Side-chain substitutions in a nanobody against a Herpetosiphon head-tail adaptor protein

The target is a head-tail adaptor protein from Herpetosiphon, or possibly one domain of it: MMAIDAHFNHRCEVQRAETTQDDYNTDILTWKTHLTDVACRLVIKEERVQRTDDAERAVITTYALMVRAGTDIQHGDRIVNLVIDGVATTGGYRIDQIKPRRAASQRHITCTVEYFHDRS

The starting binder is a 120-residue nanobody: QVQLVESGGGLVQAGGSLRLSCAASGSISHIQLWGWYRQAPGKQREVVATSLSPENTNYADSVKGRFTISRDNDKNTVDLQMNNLKPEDTADYYCRAIVATPSSDFESYWGQGTQVTVSS

A model of the two together, with the target as the first chain:
Amino acid sequence: MMAIDAHFNHRCEVQRAETTQDDYNTDILTWKTHLTDVACRLVIKEERVQRTDDAERAVITTYALMVRAGTDIQHGDRIVNLVIDGVATTGGYRIDQIKPRRAASQRHITCTVEYFHDRS
Amino acid sequence: QVQLVESGGGLVQAGGSLRLSCAASGSISHIQLWGWYRQAPGKQREVVATSLSPENTNYADSVKGRFTISRDNDKNTVDLQMNNLKPEDTADYYCRAIVATPSSDFESYWGQGTQVTVSS
């Protein structure tokens, strides 16, 4: 059965914030490549439409990212250069929460992620 | 858009302890780095302690072993436990947060500062 490996048909780069110092010896952060060519799967987790009688109608989309167990990702990392079916995408996704594995035999990690646009 | 509120400063005898606290409020996406900085009269501001994660902290040599930074990502707070205080620790102490914006750039915010005075 071609189960879990067939699901990880997207590719991405994981970036992690690292500190450097400015001319005044004050810490600044930059994004640095942490992992390349990571097998992953981006999915839409949930879409909701809020009622209009409280506020303006809104569509709220949440995303999940699945990666293999043992992939070194953490809260605050970001995903860039996501390729879906051989097609490069724009923007990226910030890792919000890393869900606990339900069992030690579970071969994947699921993360909630938040989309961000490329800087204009 | 992000406000930092500091507490815990004051007057203490040498050898004593103080705990500084800082809470972030406002439109907060994700705080990547917490920091405590200090500035004594007539001197340049210096880093005291930073936290890139609960497990990734850094301290100035002059406070290592005496001060402990801790952060709570759920509450968006950072504390600085200062033990065995010395007169040379006398300064204005500033809380700082570096936030990842929705476009995943980094922005830095500073608190108003809290005075710590250590008498001999």
């Amino acid at each position: 059965m071609m189960a879990i490996d067939a699901h990880f048909n997207h590719r991405c780069e994981v970036q992690r914030a690292e500190t450097t110092q400015d001319d005044y010896n004050t810490d600044i952060l930059t994004w640095k490549t942490h992992l390349t060519d990571v097998a992953c799967r981006l999915v839409i987790k949930e879409e909701r439409v809020q009622r209009t009688d409280d506020a303006e109608r809104a569509v709220i989309t949440t995303y999940a990212l699945m990666v293999r167990a043992g992939t070194d990702i953490q809260h605050g990392d970001r995903i860039v250069n996501l390729v879906i079916d051989g097609v490069a995408t724009t923007g990226g996704y910030r890792i919000d929460q890393i869900k606990p594995r339900r069992a030690a035999s579970q071969r994947h990690i699921t993360c909630t992620v938040e989309y961000f646009h490329d800087r204009s | 858009q992000v406000q930092l509120v500091e507490s815990g400063g004051g007057l203490v005898q040498a050898g004593g302890s103080l705990r500084l606290s800082c809470a972030a409020s406002g439109s907060i996406s994700h705080i990547q780095l917490w920091g405590w900085y200090r500035q004594a009269p007539g001197k340049q501001r210096e880093v005291v302690a930073t936290s890139l994660s609960p497990e990734n902290t850094n301290y100035a040599d002059s406070v290592k072993g005496r001060f402990t930074i801790s952060r709570d990502n759920d509450k968006n707070t950072v504390d600085l436990q200062m033990n065995n205080l010395k007169p040379e620790d006398t300064a204005d102490y500033y809380c700082r947060a570096i936030v990842a914006t929705p476009s995943s750039d980094f922005e830095s915010y500073w608190g108003q500062g809290t005075q710590v005075t250590v008498s001999s």

The site combines strand residues of the target, including Thr26, Asp27, Leu29, Trp31, Gly76, Arg78 and Phe116, with loop residues such as His75 and Arg119. All three CDRs of the nanobody meet around target Leu29, while its framework residues Tyr37 and Trp110 rest against target Thr26. Numbering runs sequentially along each chain and follows no antibody scheme. Every structure and binding outcome here is a computational prediction, not a measurement.

Round 1. H30F/S103H alters CDR1 and CDR3. Binder His30 lies against target His75 and Gly76 and hydrogen-bonds to His75, while binder Ser103 only grazes target Phe116, His117 and Arg119. The pair is predicted to improve binding and is carried forward. Phe30 keeps the packing without the hydrogen bond, and His103 bonds to the backbone of target Asp118 and leans on Arg119. The firmer contact at 103 may explain the gain, but the two substitutions are not tested separately.

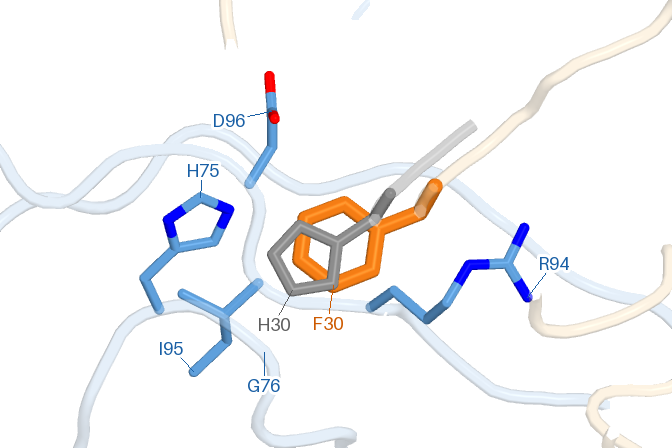
H30F beside target His75, Gly76 and Arg94, with the old side chain gray, the new one orange and target residues blue. These views use one predicted model apiece and draw its polar contacts as dashes; the text follows the consensus of the predictions, so the two can differ.

Round 2. F30S/F106N exchanges two rings for small polar groups. Binder Phe30 covers target His75 and Gly76, and Phe106 in CDR3 lies along target Leu29, Thr30 and Trp31. By the model, this variant is far less likely to bind than the best design so far. It cannot be placed reliably on the target, so there are no new contacts to read. Lost nonpolar packing at either position is a plausible cause.

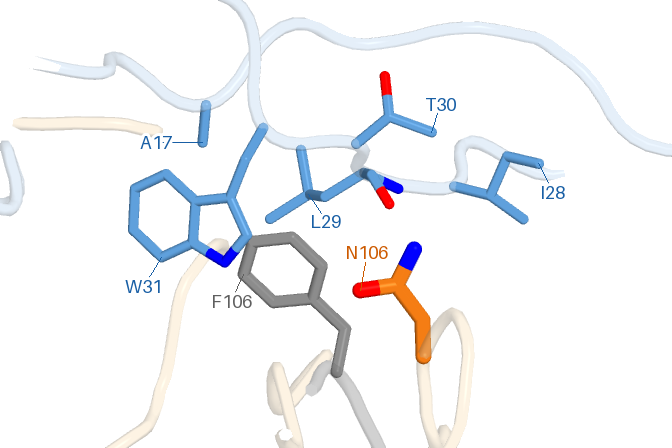
F106N, overlaid on the earlier design's pose, with target Leu29, Thr30 and Trp31.

Round 3. I98W enlarges a CDR3 residue that sits against target Leu29. The predicted effect is strongly negative, and no dependable arrangement of the complex emerges. Several binder side chains already crowd around that leucine, so an indole probably cannot fit where isoleucine does.

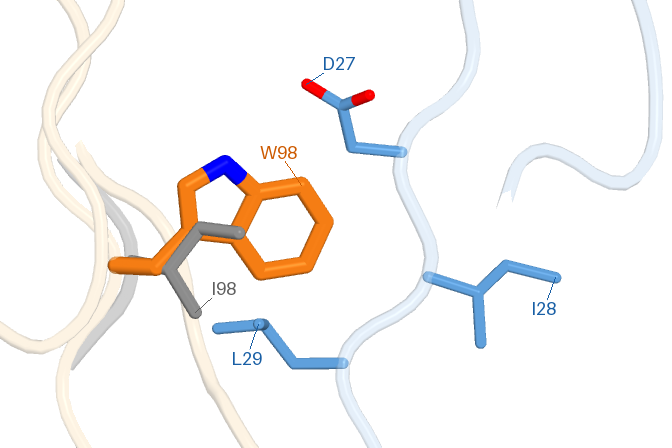
I98W with target Asp27, Ile28 and Leu29.

Round 4. Q32T/L33R/H103W changes both CDR1 and CDR3. Binder Gln32 and Leu33 touch target Leu29, with the glutamine also bonding to the backbone of target Gly76, and binder His103 engages target Asp118 and Arg119. The set is predicted to impair binding severely. The binder's position becomes uncertain, and no single substitution can be blamed, although a charged arginine beside the target's leucine is a reasonable suspect.

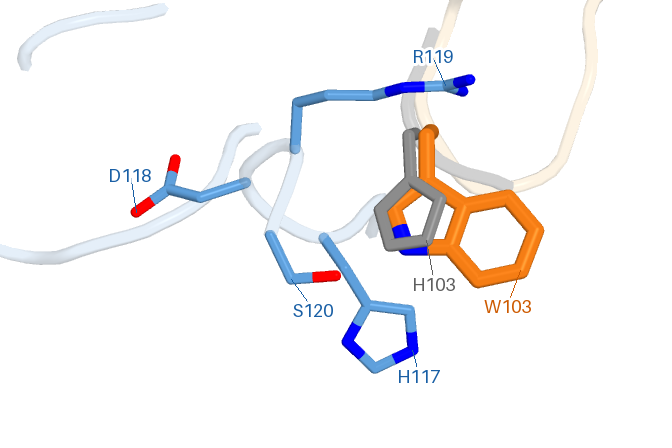
H103W with target His117, Asp118 and Arg119.

Round 5. P102A replaces a CDR3 proline that just brushes target Phe116 and His117. Predicted binding is essentially unchanged, and the proline stays. Binder Ala102 makes a main-chain hydrogen bond with the backbone of target His117, without evident benefit. The side chain here seems to matter little.

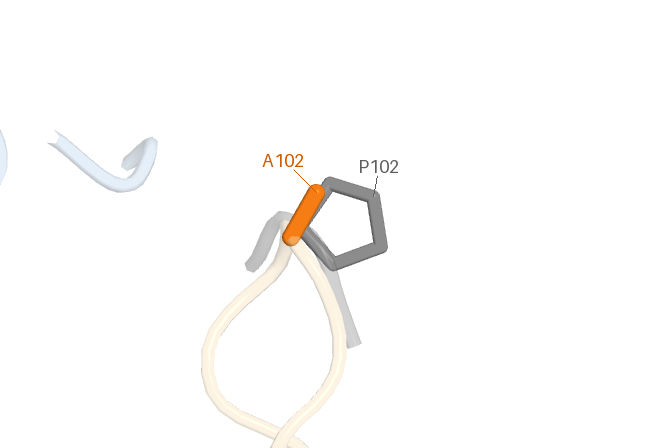
P102A, with no target residue near enough to be drawn.

Round 6. T50A/I98Q/S104G spans CDR2 and CDR3. Binder Thr50 has a glancing contact with target Asp27, and binder Ile98 meets target Leu29. Binder Ser104 hydrogen-bonds to target Trp31 and Arg78 through both backbone and side chain, and nestles against Arg78 and Phe116. The model finds the variant much less likely to bind and offers no trustworthy placement. A polar glutamine next to the target's leucine may be costly, but its effect cannot be separated from the others.

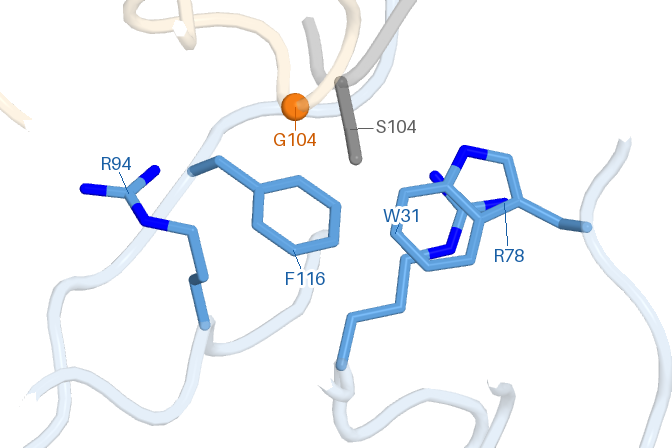
S104G with target Trp31, Arg78 and Phe116.

Round 7. F30L/H103N/F106Y changes the binder residues that face, respectively, target His75 and Gly76, Asp118 and Arg119, and the stretch from Leu29 to Trp31. Together they are predicted to diminish binding sharply. The modelled complex is too uncertain to show why. Each exchange is fairly conservative, so chemical similarity is evidently no guarantee when several contact points change at once.

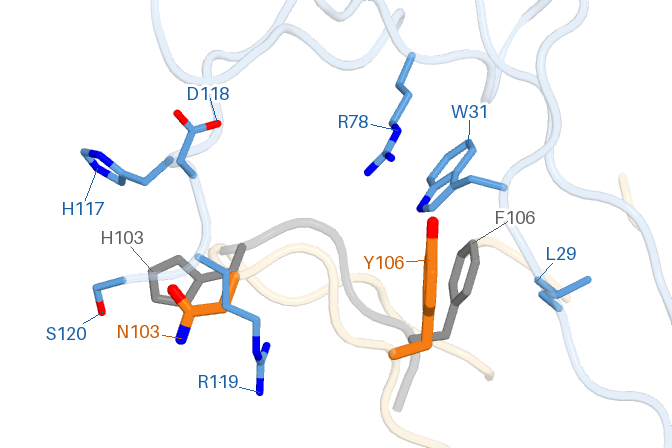
F106Y and H103N, overlaid on the earlier design's pose, with target Leu29, Trp31, Asp118 and Arg119.

Round 8. S104W puts an indole where the binder's serine sits among target Trp31, Arg78 and Phe116. The predicted effect is large and negative, leaving no well-defined complex. The binder's backbone hydrogen-bonds directly to the target here, and such a bulky side chain probably prevents that close approach.

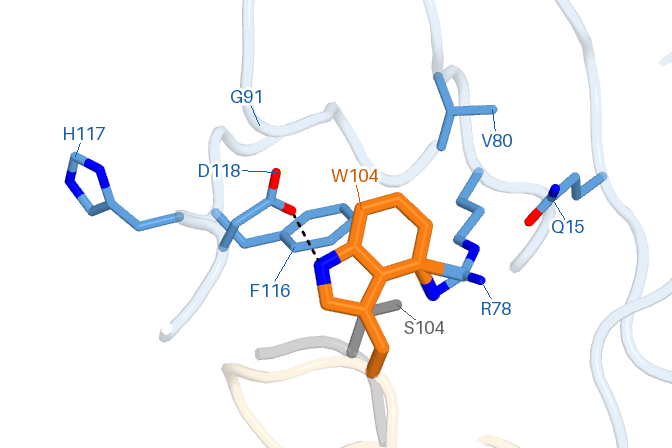
S104W with target Arg78, Val80 and Phe116.

Round 9. F30Y/Q32L/H103D replaces the binder's ring on target His75 and Gly76, its glutamine on target Leu29 and Gly76, and its histidine on target Asp118 and Arg119. The combination is predicted to impair binding. Binder Tyr30 gains hydrogen bonds to target His75 and the backbones of Gly76 and Ile95. Binder Leu32 reaches target Trp31, and binder Asp103 forms a salt bridge with target Arg119. However, positions 32 and 103 both lose their bonds to the target backbone, which may outweigh these additions.

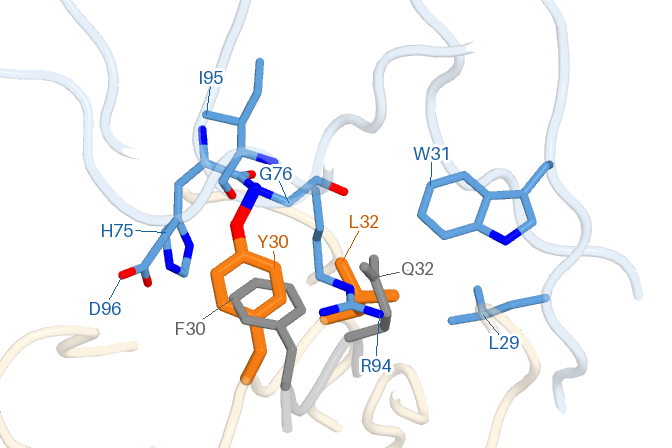
F30Y and Q32L with target Leu29, Trp31, His75, Gly76 and Ile95.

Round 10. Q32Y changes only the CDR1 glutamine that touches target Leu29 and bonds to the backbone of Gly76. This is predicted to boost binding, and the variant becomes the best design so far. Binder Tyr32 preserves both interactions and also packs against target Ala17, Trp31, Gly76 and Arg94. The likely advantage is a broad ring that fills more of this surface while still offering a polar group.

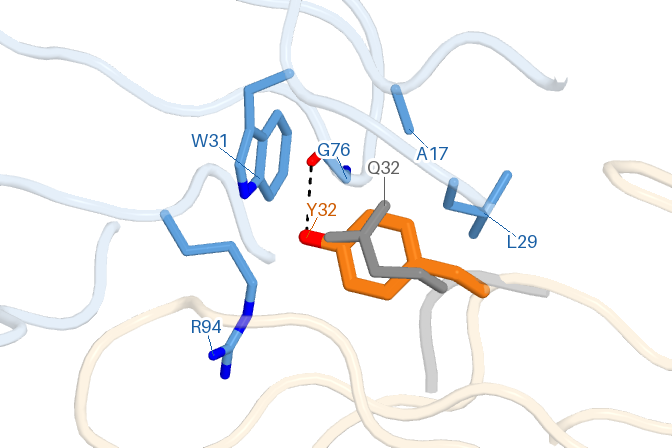
Q32Y with target Ala17, Leu29, Trp31, Gly76 and Arg94.

Round 11. F30Y/S104D adds a hydroxyl to the binder's ring on target His75 and Gly76, and puts a charge in place of its serine by target Trp31, Arg78 and Phe116. The variant is less likely to bind, by the model. Binder Tyr30 only repeats the phenylalanine's packing. Binder Asp104 forms a salt bridge with target Arg78, but its backbone no longer bonds to that arginine or to target Trp31. The charge pair may be a poor trade for those bonds, although the tyrosine could share the blame.

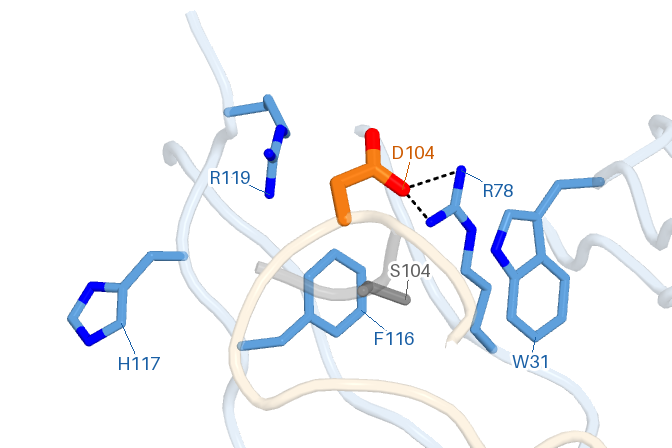
S104D with target Trp31, Arg78 and Phe116.

Round 12. S104G, now alone, removes the binder side chain that bonds to target Arg78 and touches Phe116. The predicted effect is positive, and glycine is carried forward. Its backbone still bonds to target Trp31 and Arg78. Nearby, binder Pro102 gains a main-chain bond with target His117, and binder Asp105 a salt bridge with target Arg78. Some contacts lapse, including the bond from binder Tyr32 to target Gly76. Glycine may let CDR3 settle a little differently. The result also suggests that the loss in round 6 comes from the other substitutions or from their combination with this one.

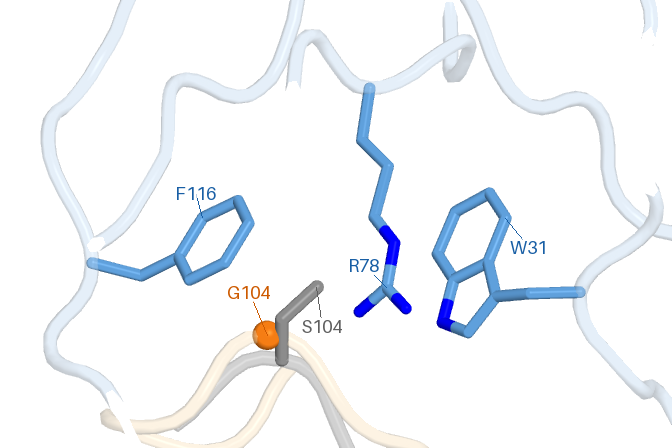
S104G beside target Trp31, Arg78 and Phe116.

Round 13. L52Y/T101N/P102Q involves CDR2 and CDR3. Binder Leu52 rests on target Leu29, binder Thr101 has no persistent partner, and binder Pro102 bonds through its backbone to target His117. The model makes this variant more likely to bind, and all three substitutions are kept. Binder Tyr52 retains target Leu29, adds packing against Thr19, and hydrogen-bonds to Thr19 and Asp27. Binder Asn101 and Gln102 behave like their predecessors, so the tyrosine is the likeliest contributor, though it is not isolated. Elsewhere, binder Ser29 bonds to target Arg94 and binder Tyr32 recovers its bond to target Gly76, while the salt bridge to target Arg78 goes.

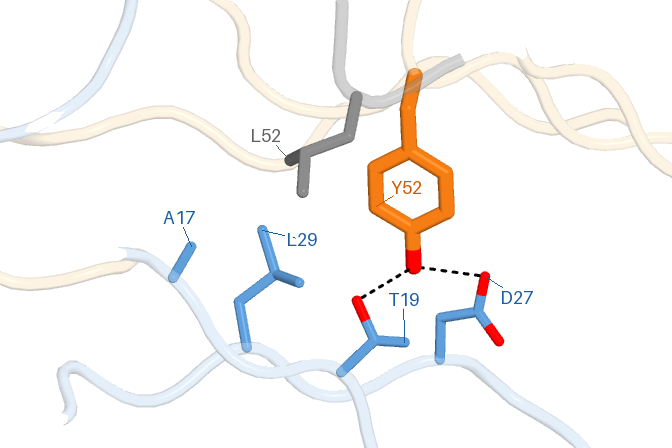
L52Y with target Thr19, Asp27 and Leu29.

Round 14. F30M/G104K introduces two long, flexible side chains. Binder Phe30 now lies across target His75, Gly76 and Arg94, and the backbone of binder Gly104 holds target Trp31 and Arg78. The pair is predicted to diminish binding greatly. Binder Met30 touches only target His75, binder Lys104 has no stable contact, and neighbouring His103 loses its bonds to the target backbone. Lysine's length and its charge near target Arg78 may dislodge this part of CDR3, compounding the reduced packing at 30.

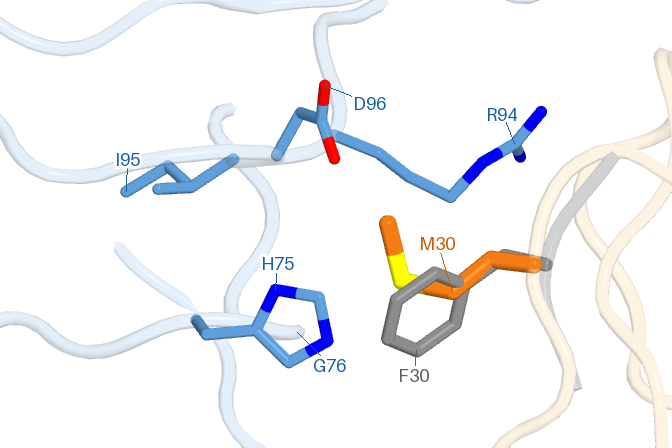
F30M with target His75, Gly76 and Arg94.

Round 15. H103R replaces the binder histidine that bonds to the backbones of target His117 and Asp118 and lies against Arg119. The substitution is predicted to impair binding. Arginine merely skims the target from Phe116 to Ser120 and keeps none of those bonds. It is probably too long to reproduce the histidine's geometry, and target Arg119 may repel it.

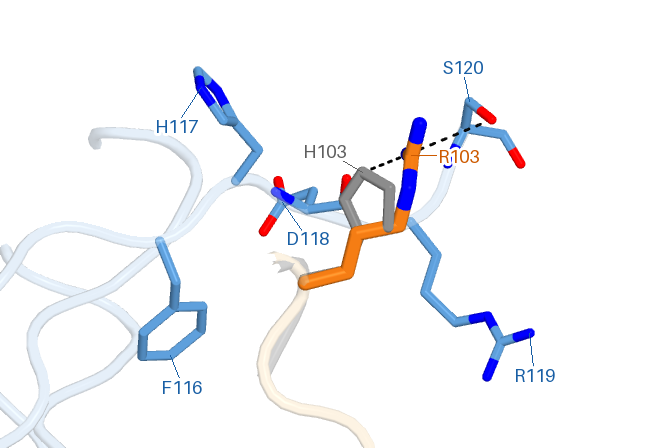
H103R with target His117, Asp118 and Arg119.

Round 16. G104S restores serine where the binder's glycine bonds through its backbone to target Trp31 and Arg78. The predicted effect is about neutral, so glycine stays. Serine keeps those bonds and regains its side-chain contacts with target Arg78 and Phe116, while binder Ser29, Tyr37 and Tyr52 lose contacts elsewhere. These shifts may cancel, and glycine's advantage in round 12 appears to depend on the surrounding sequence.

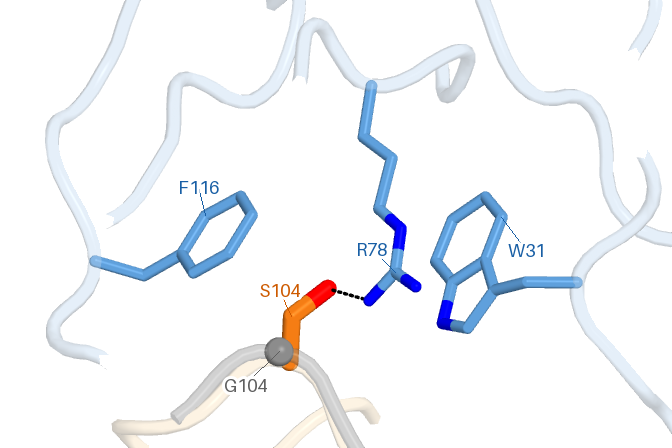
G104S with target Trp31, Arg78 and Phe116.

Round 17. Y52P/H103R replaces the binder tyrosine that engages target Thr19, Asp27 and Leu29, and the binder histidine that holds target His117 through Arg119. By the model, binding becomes less likely, and neither substitution is kept. Both new residues make only faint contact, and binder Asp105 loses its salt bridge with target Arg119. The missing hydrogen bonds probably matter, but H103R is unfavorable alone, so the proline's share is unclear.

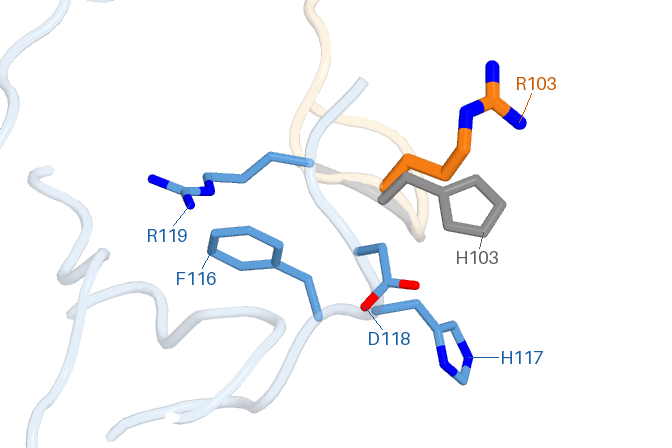
H103R beside target Phe116, His117, Asp118 and Arg119.

The best design overall comes from round 13 and carries H30F/Q32Y/L52Y/T101N/P102Q/S103H/S104G. By the model, it is far more likely to bind than the starting nanobody, and its interface is predicted with confidence.

Its sequence is: QVQLVESGGGLVQAGGSLRLSCAASGSISFIYLWGWYRQAPGKQREVVATSYSPENTNYADSVKGRFTISRDNDKNTVDLQMNNLKPEDTADYYCRAIVANQHGDFESYWGQGTQVTVSS

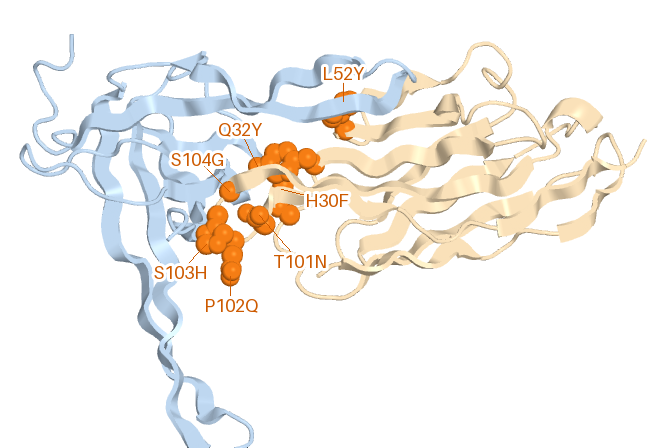
The whole final complex, with the target pale blue, the binder pale orange and side chains that differ from the start as orange spheres.

Against this target, the predictions favor a snug, largely nonpolar cluster around target Leu29, built from binder Tyr32, Tyr52, Ile98 and Phe106. Tyrosine suits 32 and apparently 52, where it can both pack and hydrogen-bond, whereas 98 does best with the moderate bulk of isoleucine. To one side, binder Phe30 lays a ring over target His75, Gly76 and Arg94. Binder Tyr37, Arg96 and Trp110 meet target Thr26, though their importance is untested.

Along CDR3, the predictions favor hydrogen bonds involving backbone atoms. That means histidine at binder position 103 to reach the main chain of target His117 and Asp118, and glycine or serine at 104 so that the binder's own main chain can reach target Trp31 and Arg78. Binder Asp105 pairs with target Arg119, and binder positions 101 and 102 seem tolerant. The predictions argue against tryptophan at 98 or 104 and arginine at 103. Less directly, since the evidence comes from combined substitutions, they also discourage charge at 104, giving up the phenylalanines at 30 and 106, and trading backbone hydrogen bonds for a salt bridge.